# Mutating a minibinder against a family 2 glycosyltransferase

The target is a glycosyltransferase family 2 protein from Glutamicibacter arilaitensis.

Target sequence: MRKAVKSTMTLIPGRISVVIPAYNQEAYICDALSSLVRQKLGRWELEVLVVDDASDDQTAALVRSYQDQLPGLKLISLTENAGVSAARNAGLEQATGEYFTFLDPDDWYSPSTWKRWPNP

Starting binder sequence: LSEELLNSPPMEFVKKLAELLRARGYEVAIAVMVVEDPETGKELDQYALYVRREGASSSEPFEPIEVASDDPEEIRRRMREAVEEFLRRQ

In silico complex, binder last:
Amino acid sequence: MRKAVKSTMTLIPGRISVVIPAYNQEAYICDALSSLVRQKLGRWELEVLVVDDASDDQTAALVRSYQDQLPGLKLISLTENAGVSAARNAGLEQATGEYFTFLDPDDWYSPSTWKRWPNP
Amino acid sequence: LSEELLNSPPMEFVKKLAELLRARGYEVAIAVMVVEDPETGKELDQYALYVRREGASSSEPFEPIEVASDDPEEIRRRMREAVEEFLRRQ
Repeated sequence: MRKAVKSTMTLIPGRISVVIPAYNQEAYICDALSSLVRQKLGRWELEVLVVDDASDDQTAALVRSYQDQLPGLKLISLTENAGVSAARNAGLEQATGEYFTFLDPDDWYSPSTWKRWPNP
Repeated sequence: LSEELLNSPPMEFVKKLAELLRARGYEVAIAVMVVEDPETGKELDQYALYVRREGASSSEPFEPIEVASDDPEEIRRRMREAVEEFLRRQ
């Protein structure tokens, strides 16, 4: 079976992809996602990609509960724990924004983090 | 885009560096973030180019080339130098 290699990614102007690697982060993930809900984006569009590194706690369920508050939210579930570097890489493979950033689940952004960046 | 973007070139400069790397056969993702200087507590703009040879397997990690500063000229200078060093190592 041949698989077509998608070698050309079309990056979407004005979109920032936030890649969140998560493993057993039920204690922190809601605060991280809530900080993104509160962001003042100006004209930037946000794509949020949580990479669930095979958590066995409530991490994935909590992420799914944010779908209505973060319309660009995607949950990428790995089938086995592969570590933070692998989770970050998986998020980068799926990211479609012209720019990206990492956000660790035990971290957060101030409400004005991207407001000062140029319009897309 | 705002005139401030045109006169504050780090985002555009880093974008041009990414284009140059892509022309050289690299897959490049552009990272932007705000980080806090641990000494002063001041917010800095961080720019990074995450670089990988085009055609590498999905398991091969990207190598980061990153700079954080509150000085646009420092971002340009250090990013240019880091990209040049990256290319020399290839």

Nothing here comes from a binding experiment: every structure and outcome is a computed prediction.

1. The first variant combines L1A and Y50F, and it is a far poorer predicted binder than the starting design. Binder Leu1, at the tip of the chain, has no stable contact to lose, whereas Tyr50 on the second strand rests against target Leu92, Phe100 and Phe102. Phenylalanine keeps the ring and drops only the hydroxyl, yet the variant cannot be placed reliably on the target. The contacts make Y50F the likelier cause, but the two mutations are not separated. The starting design remains the template, meaning the best design so far and the one on which the next variant is built.

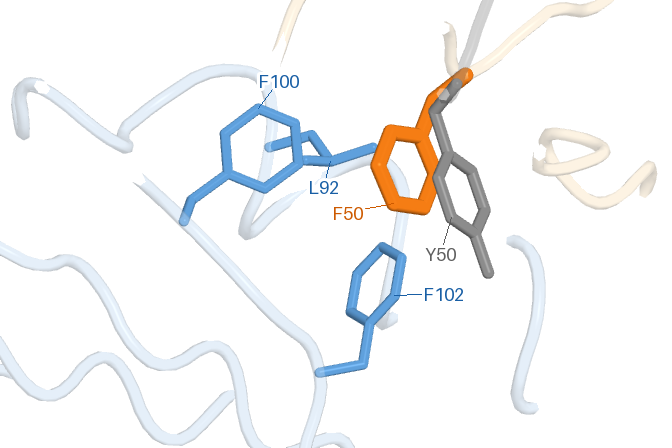
Y50F beside target Leu92, Phe100 and Phe102, with the old side chain in gray, the new one in orange and target residues in blue. These views use one predicted model apiece and draw its polar contacts as dashes; the text counts only contacts that most of the models share.

2. With L44W, predicted binding is stronger. Binder Leu44, on the second strand, only grazes target Arg116, and the tryptophan makes similarly light contact with target Thr113. The binder shifts, and its Val32 gains packing against target Pro118. The indole's own contact is too slight to explain the result, so the benefit may be indirect. L44W joins the template.

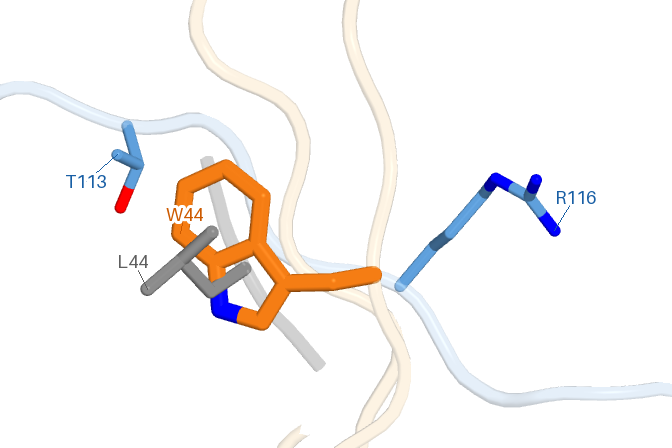
L44W with target Thr113 and Arg116.

3. The F62Q variant is predicted to bind far more weakly. In the template, Phe62 reaches from a binder loop to lie against target Leu92; with glutamine there, no dependable complex emerges. A flexible polar amide is probably a poor substitute for a broad nonpolar ring over a leucine. The template keeps Phe62.

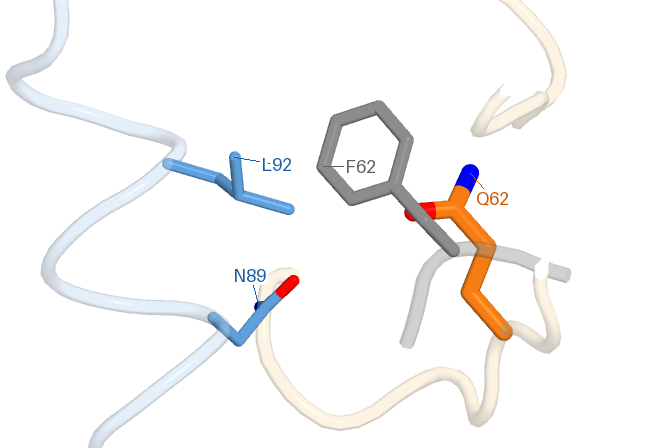
F62Q near target Asn89 and Leu92, with the variant laid onto the earlier design's pose.

4. I30M makes a much poorer predicted binder. Ile30, on the binder's first strand, presses its side chain against target Tyr99 while its backbone hydrogen-bonds to the backbone of target Phe100. The methionine variant has no well-defined position on the target. Both residues are hydrophobic, so shape may be the issue: isoleucine branches at its beta carbon and favors an extended strand, while methionine is longer and more flexible.

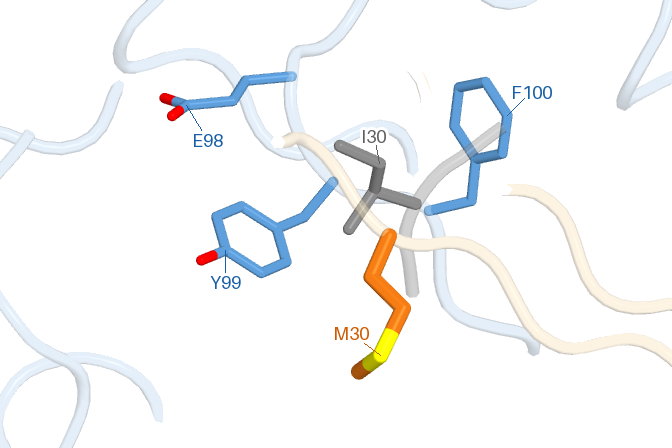
I30M with target Glu98, Tyr99 and Phe100.

5. Pairing V34Q with F62Q leaves predicted binding far weaker. Binder Val34, on the first strand, shares a backbone hydrogen bond with target Arg116 and sits against both Arg116 and Pro118, while binder Phe62 covers target Leu92. With both turned polar, the placement becomes too uncertain to read contacts from. F62Q does this much damage alone, so the variant says little about position 34.

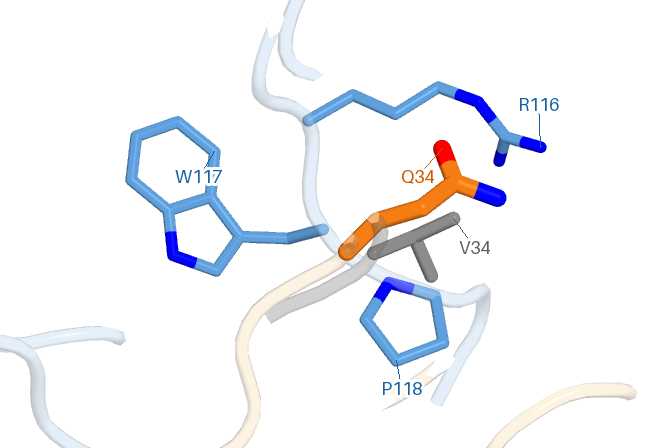
V34Q near target Arg116, Trp117 and Pro118, with the variant laid onto the earlier design's pose.

6. Pairing A29Q with A31G gives a variant predicted to bind far more tightly. Both alanines lie on the binder's first strand and touch target Phe100. Gln29 retains that contact, extends to target Leu92 and hydrogen-bonds to its backbone, while Gly31 only brushes Phe100. Glutamine plausibly suits this spot because its methylene groups can cover nonpolar surface while its amide finds a backbone partner. Glycine may make room for the binder to settle, although neither mutation can be credited alone. As the binder moves, its Leu1, Glu3 and Leu6 engage target Ile16, Arg43 and Trp44, respectively. Its Met11 and Val32 leave target Pro118, and its Lys15 loses a salt bridge to target Glu98. Both mutations are carried forward.

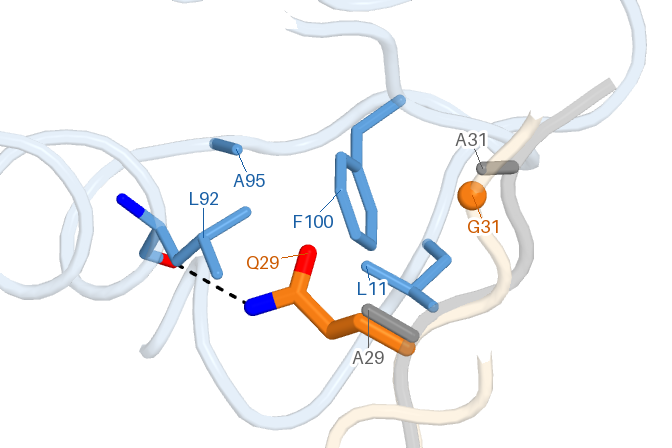
A29Q and A31G with target Leu11, Leu92, Ala95 and Phe100.

7. Predicted binding is much weaker with R52Y and F62N together. Binder Arg52, on the second strand, forms a salt bridge with target Glu93. In the current template, Phe62 both covers target Leu92 and makes a backbone hydrogen bond to target Asn89. Neither replacement keeps a lasting contact, and the displaced binder also loses the hydrogen bond from its Gln29 to target Leu92. New bonds to target Glu98 apparently cannot make up for removing a charge pair and a hydrophobic contact at once.

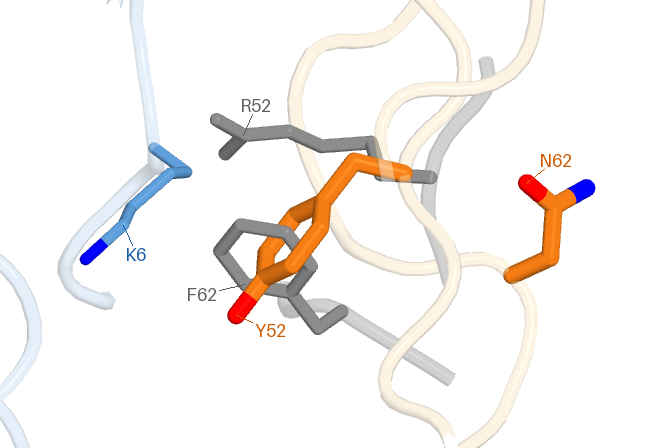
F62N and R52Y with target Lys6, the old binder laid onto the new pose.

8. The variant carrying D45S and Y50S is a far poorer predicted binder. Binder position 45, on the second strand, has no consistent target partner in either the template or the variant. At position 50, serine reaches only target Phe100, giving up the tyrosine's contacts with target Leu92 and Phe102. The binder moves, and its N-terminal contacts with target Ile16, Arg43 and Trp44 are disrupted. Loss of the large ring is the more plausible cause, though D45S may contribute.

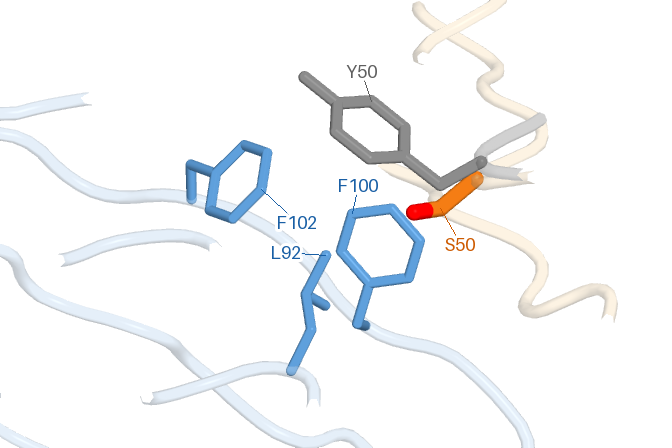
Y50S with target Leu92, Phe100 and Phe102.

9. With K15F and V32H, the design is predicted to bind much more weakly. Lys15, on the binder's second helix, lies along target Tyr99 and hydrogen-bonds to it, and binder Val32 uses its backbone to bond with target Phe100 and Thr101. The variant yields no trustworthy bound arrangement. A phenylalanine side chain cannot supply lysine's hydrogen bond, and histidine puts a polar ring where the strands of the two proteins meet. Either mutation, or both, could be responsible.

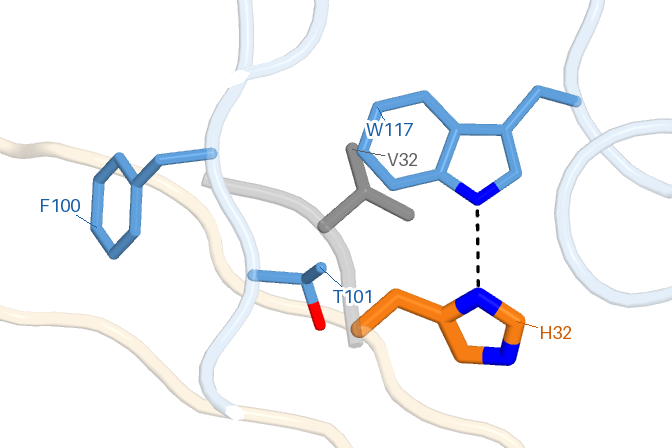
V32H with target Phe100, Thr101 and Trp117.

10. V32D plus P61S makes predicted binding far weaker. Binder Asp32 preserves the backbone pairing with target Phe100, but the bond to target Thr101 disappears and the binder changes position. Binder loop residue 61 skims target Asn89 whether it is proline or serine. Aspartate is costly to shield from water and is a poor strand former, which points to V32D, although removing the proline could also loosen the loop.

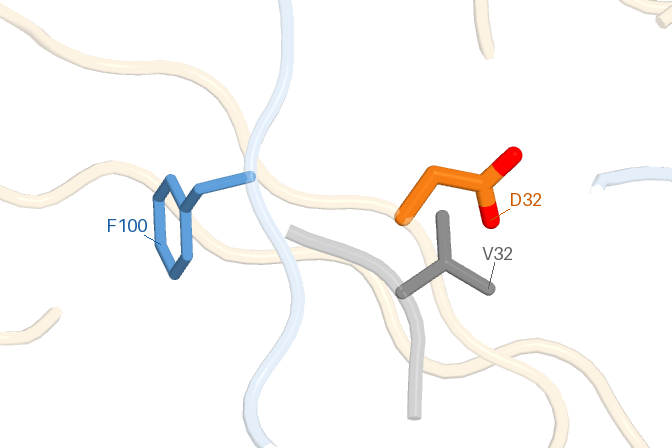
V32D beside target Phe100.

11. M33Q leaves predicted binding essentially unchanged. Methionine at this position on the binder's first strand leans on target Phe102, and glutamine does likewise. The two side chains are similar in length, which seems to be enough for this contact despite their different polarity. With no clear gain, the template retains Met33.

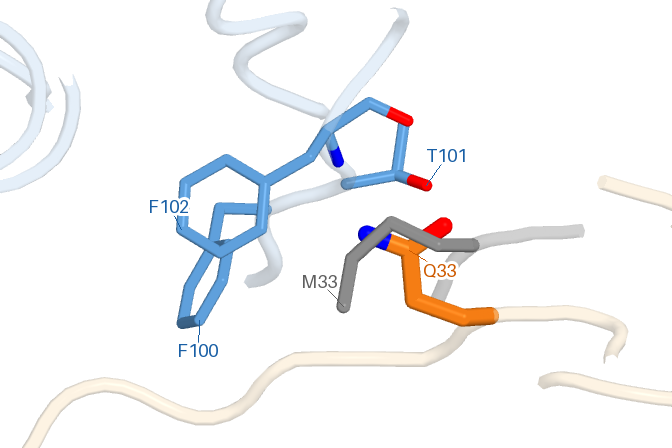
M33Q with target Phe100, Thr101 and Phe102.

12. Y50L on its own produces a much poorer predicted binder. The leucine touches target Phe100 but misses target Leu92 and Phe102. The binder shifts, and its Lys15 trades contact with target Tyr99 for a salt bridge to target Glu98. This single mutation shows that hydrophobic character alone is insufficient at position 50. Tyrosine's reach and flat face probably matter, and the first variant hints that its hydroxyl may matter too.

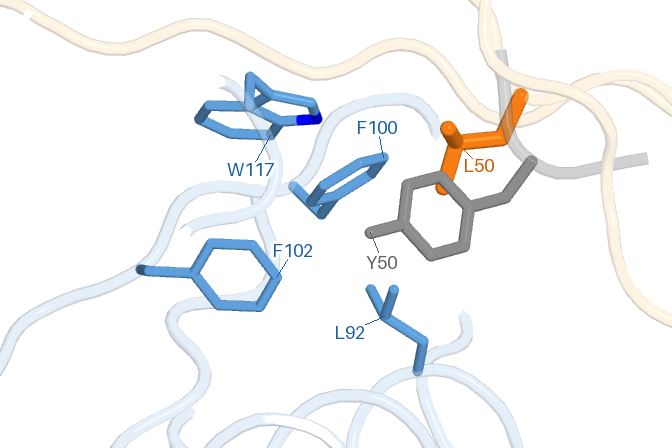
Y50L with target Leu92, Phe100, Phe102 and Trp117.

13. The E3L variant is predicted to bind more tightly. Glu3, on the binder's first helix, forms a salt bridge with target Arg43, whereas leucine nestles against target Ile16 and Trp44. Nearby, binder Leu1 moves from target Ile16 to Leu46, and farther away binder Met33 eases off target Phe102. Covering nonpolar surface is likely worth more here than a charge pair that must compete with water. E3L becomes part of the template.

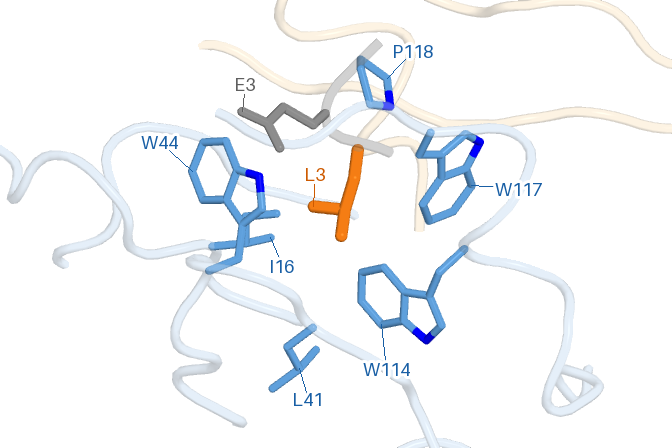
E3L with target Ile16, Leu41, Trp44, Trp114, Trp117 and Pro118, the old binder laid onto the new pose.

14. After F62T, predicted binding is far weaker. Threonine holds neither the phenylalanine's packing against target Leu92 nor its backbone hydrogen bond to target Asn89. In the altered arrangement, binder Gln29 also lets go of target Leu92. Like glutamine and asparagine, threonine is smaller and more polar than the original residue, supporting the idea that the ring anchors this side of the binder.

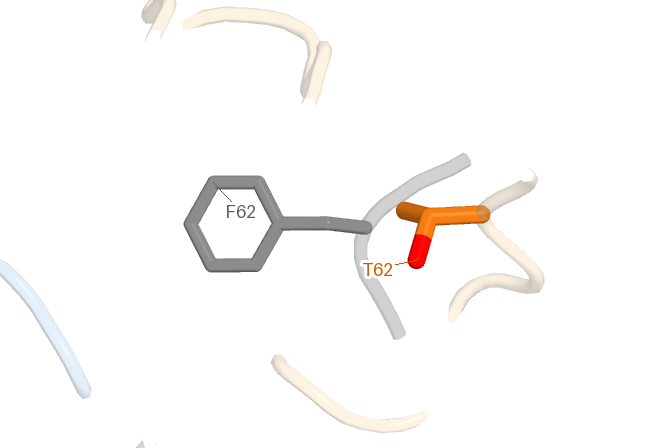
F62T with the old binder laid onto the new pose and no target residue near enough to draw.

15. Combining L6W with R52T yields a far poorer predicted binder. Leu6, on the binder's first helix, fits among target Ile16, Trp44 and Tyr99, and binder Arg52 pairs with target Glu93. Neither new residue finds a stable partner, and binder Leu1 and Leu3 also lose contacts as the complex rearranges. Tryptophan may be too bulky for the leucine's niche, and threonine cannot form the salt bridge, but their shares of the loss are unknown.

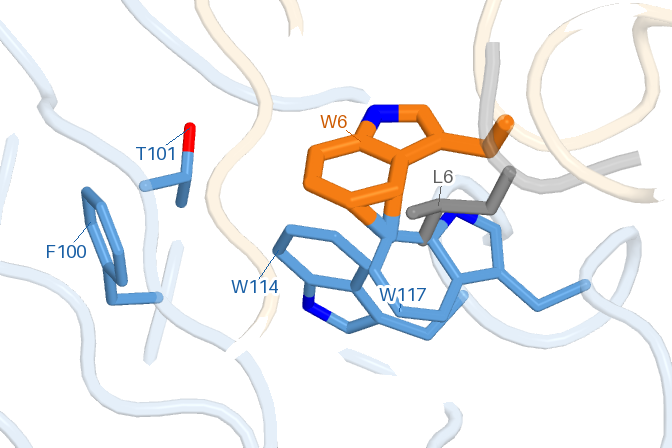
L6W with target Phe100, Thr101, Trp114 and Trp117, the old binder laid onto the new pose.

16. M33Q, this time on the template containing Leu3, is predicted to bind about equally well. Binder Met33 now makes only glancing contact with target Thr101 and Phe102, and glutamine forms a hydrogen bond to the Phe102 backbone. Binder Lys15 gains a salt bridge with target Glu98, while binder Leu1 loses target Leu46. The new hydrogen bond may simply repay the cost of taking the amide out of water. The mutation is not kept.

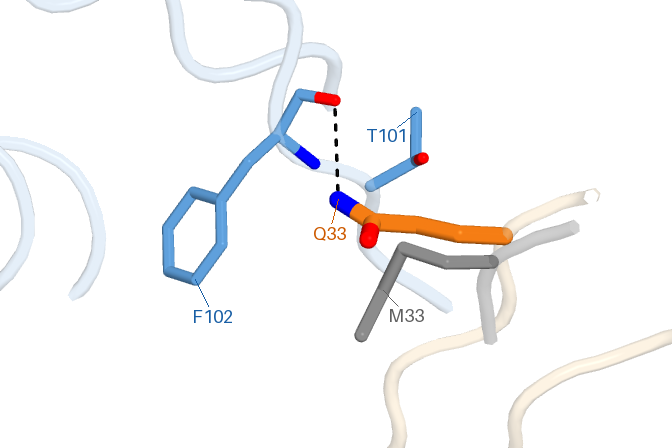
M33Q with target Thr101 and Phe102.

17. V32L makes no appreciable difference to predicted binding. Leucine preserves both backbone hydrogen bonds, to target Phe100 and Thr101, although the binder shifts and its Leu1 and Leu3 lose some packing. Set beside the histidine and aspartate variants, each of which carries a second mutation, this suggests that position 32 accepts an aliphatic side chain that leaves the strand pairing intact. Val32 stays in the template.

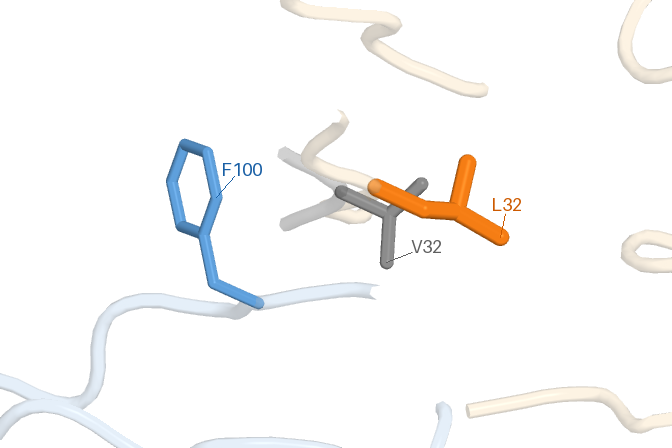
V32L beside target Phe100.

18. With R52M, the design is predicted to bind more weakly. Methionine is long like arginine but uncharged, so the salt bridge to target Glu93 goes and the residue finds no other partner. The binder shifts, bringing its Pro61 against target Asn89 and Glu93 while its Leu1, Leu3 and Ser58 lose contacts. Because position 52 is mutated alone here, this is the clearest sign that its positive charge is useful. The template keeps Arg52.

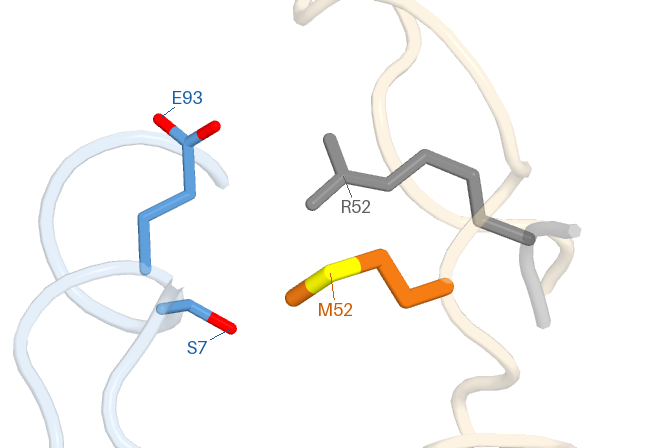
R52M with target Ser7 and Glu93.

The best design overall is variant 13, which carries E3L, A29Q, A31G and L44W. It is a far better predicted binder than the starting design, and its interface is modelled with confidence.

Final binder sequence: LSLELLNSPPMEFVKKLAELLRARGYEVQIGVMVVEDPETGKEWDQYALYVRREGASSSEPFEPIEVASDDPEEIRRRMREAVEEFLRRQ

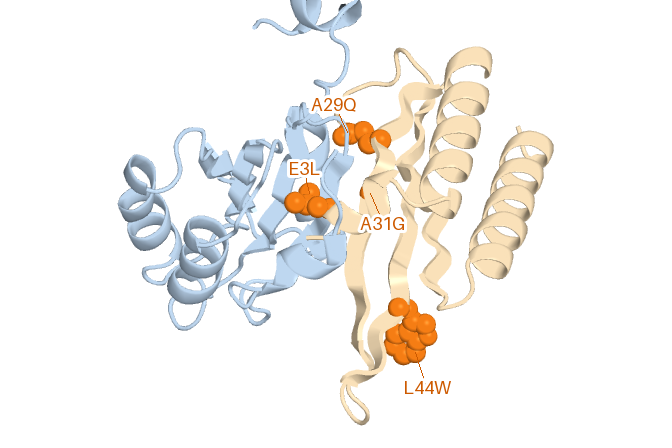
The whole final complex, with the target in pale blue, the binder in pale orange and the side chains that differ from the start as orange spheres.

For this target, the predictions favor a binder that pairs a strand with the target's Tyr99 to Phe102 segment and covers the nonpolar surface around it. Binder positions 30 and 32 supply the backbone hydrogen bonds, with isoleucine preferred over methionine at 30 and either valine or leucine at 32. The binder's aromatic Tyr50 spans target Leu92, Phe100 and Phe102, and its Phe62 adds a second ring against Leu92. Binder Gln29 and Gly31 are favored as a pair beside this patch, as is a positive charge at binder position 52 opposite target Glu93.

Near the binder's N-terminus, the predictions favor leucines at positions 3 and 6 against target Ile16 and Trp44, while binder Met11 and Lys15 accompany target Tyr99. Tryptophan at binder position 44 helps for reasons the contacts leave unclear, and position 33 takes methionine or glutamine about equally. The clearest things to avoid are a smaller nonaromatic residue at binder position 50, smaller polar residues at 62 and loss of the charge at 52. Polar or charged residues at 32 and a bulky one at 6 also look unfavorable, though that evidence comes only from paired mutations.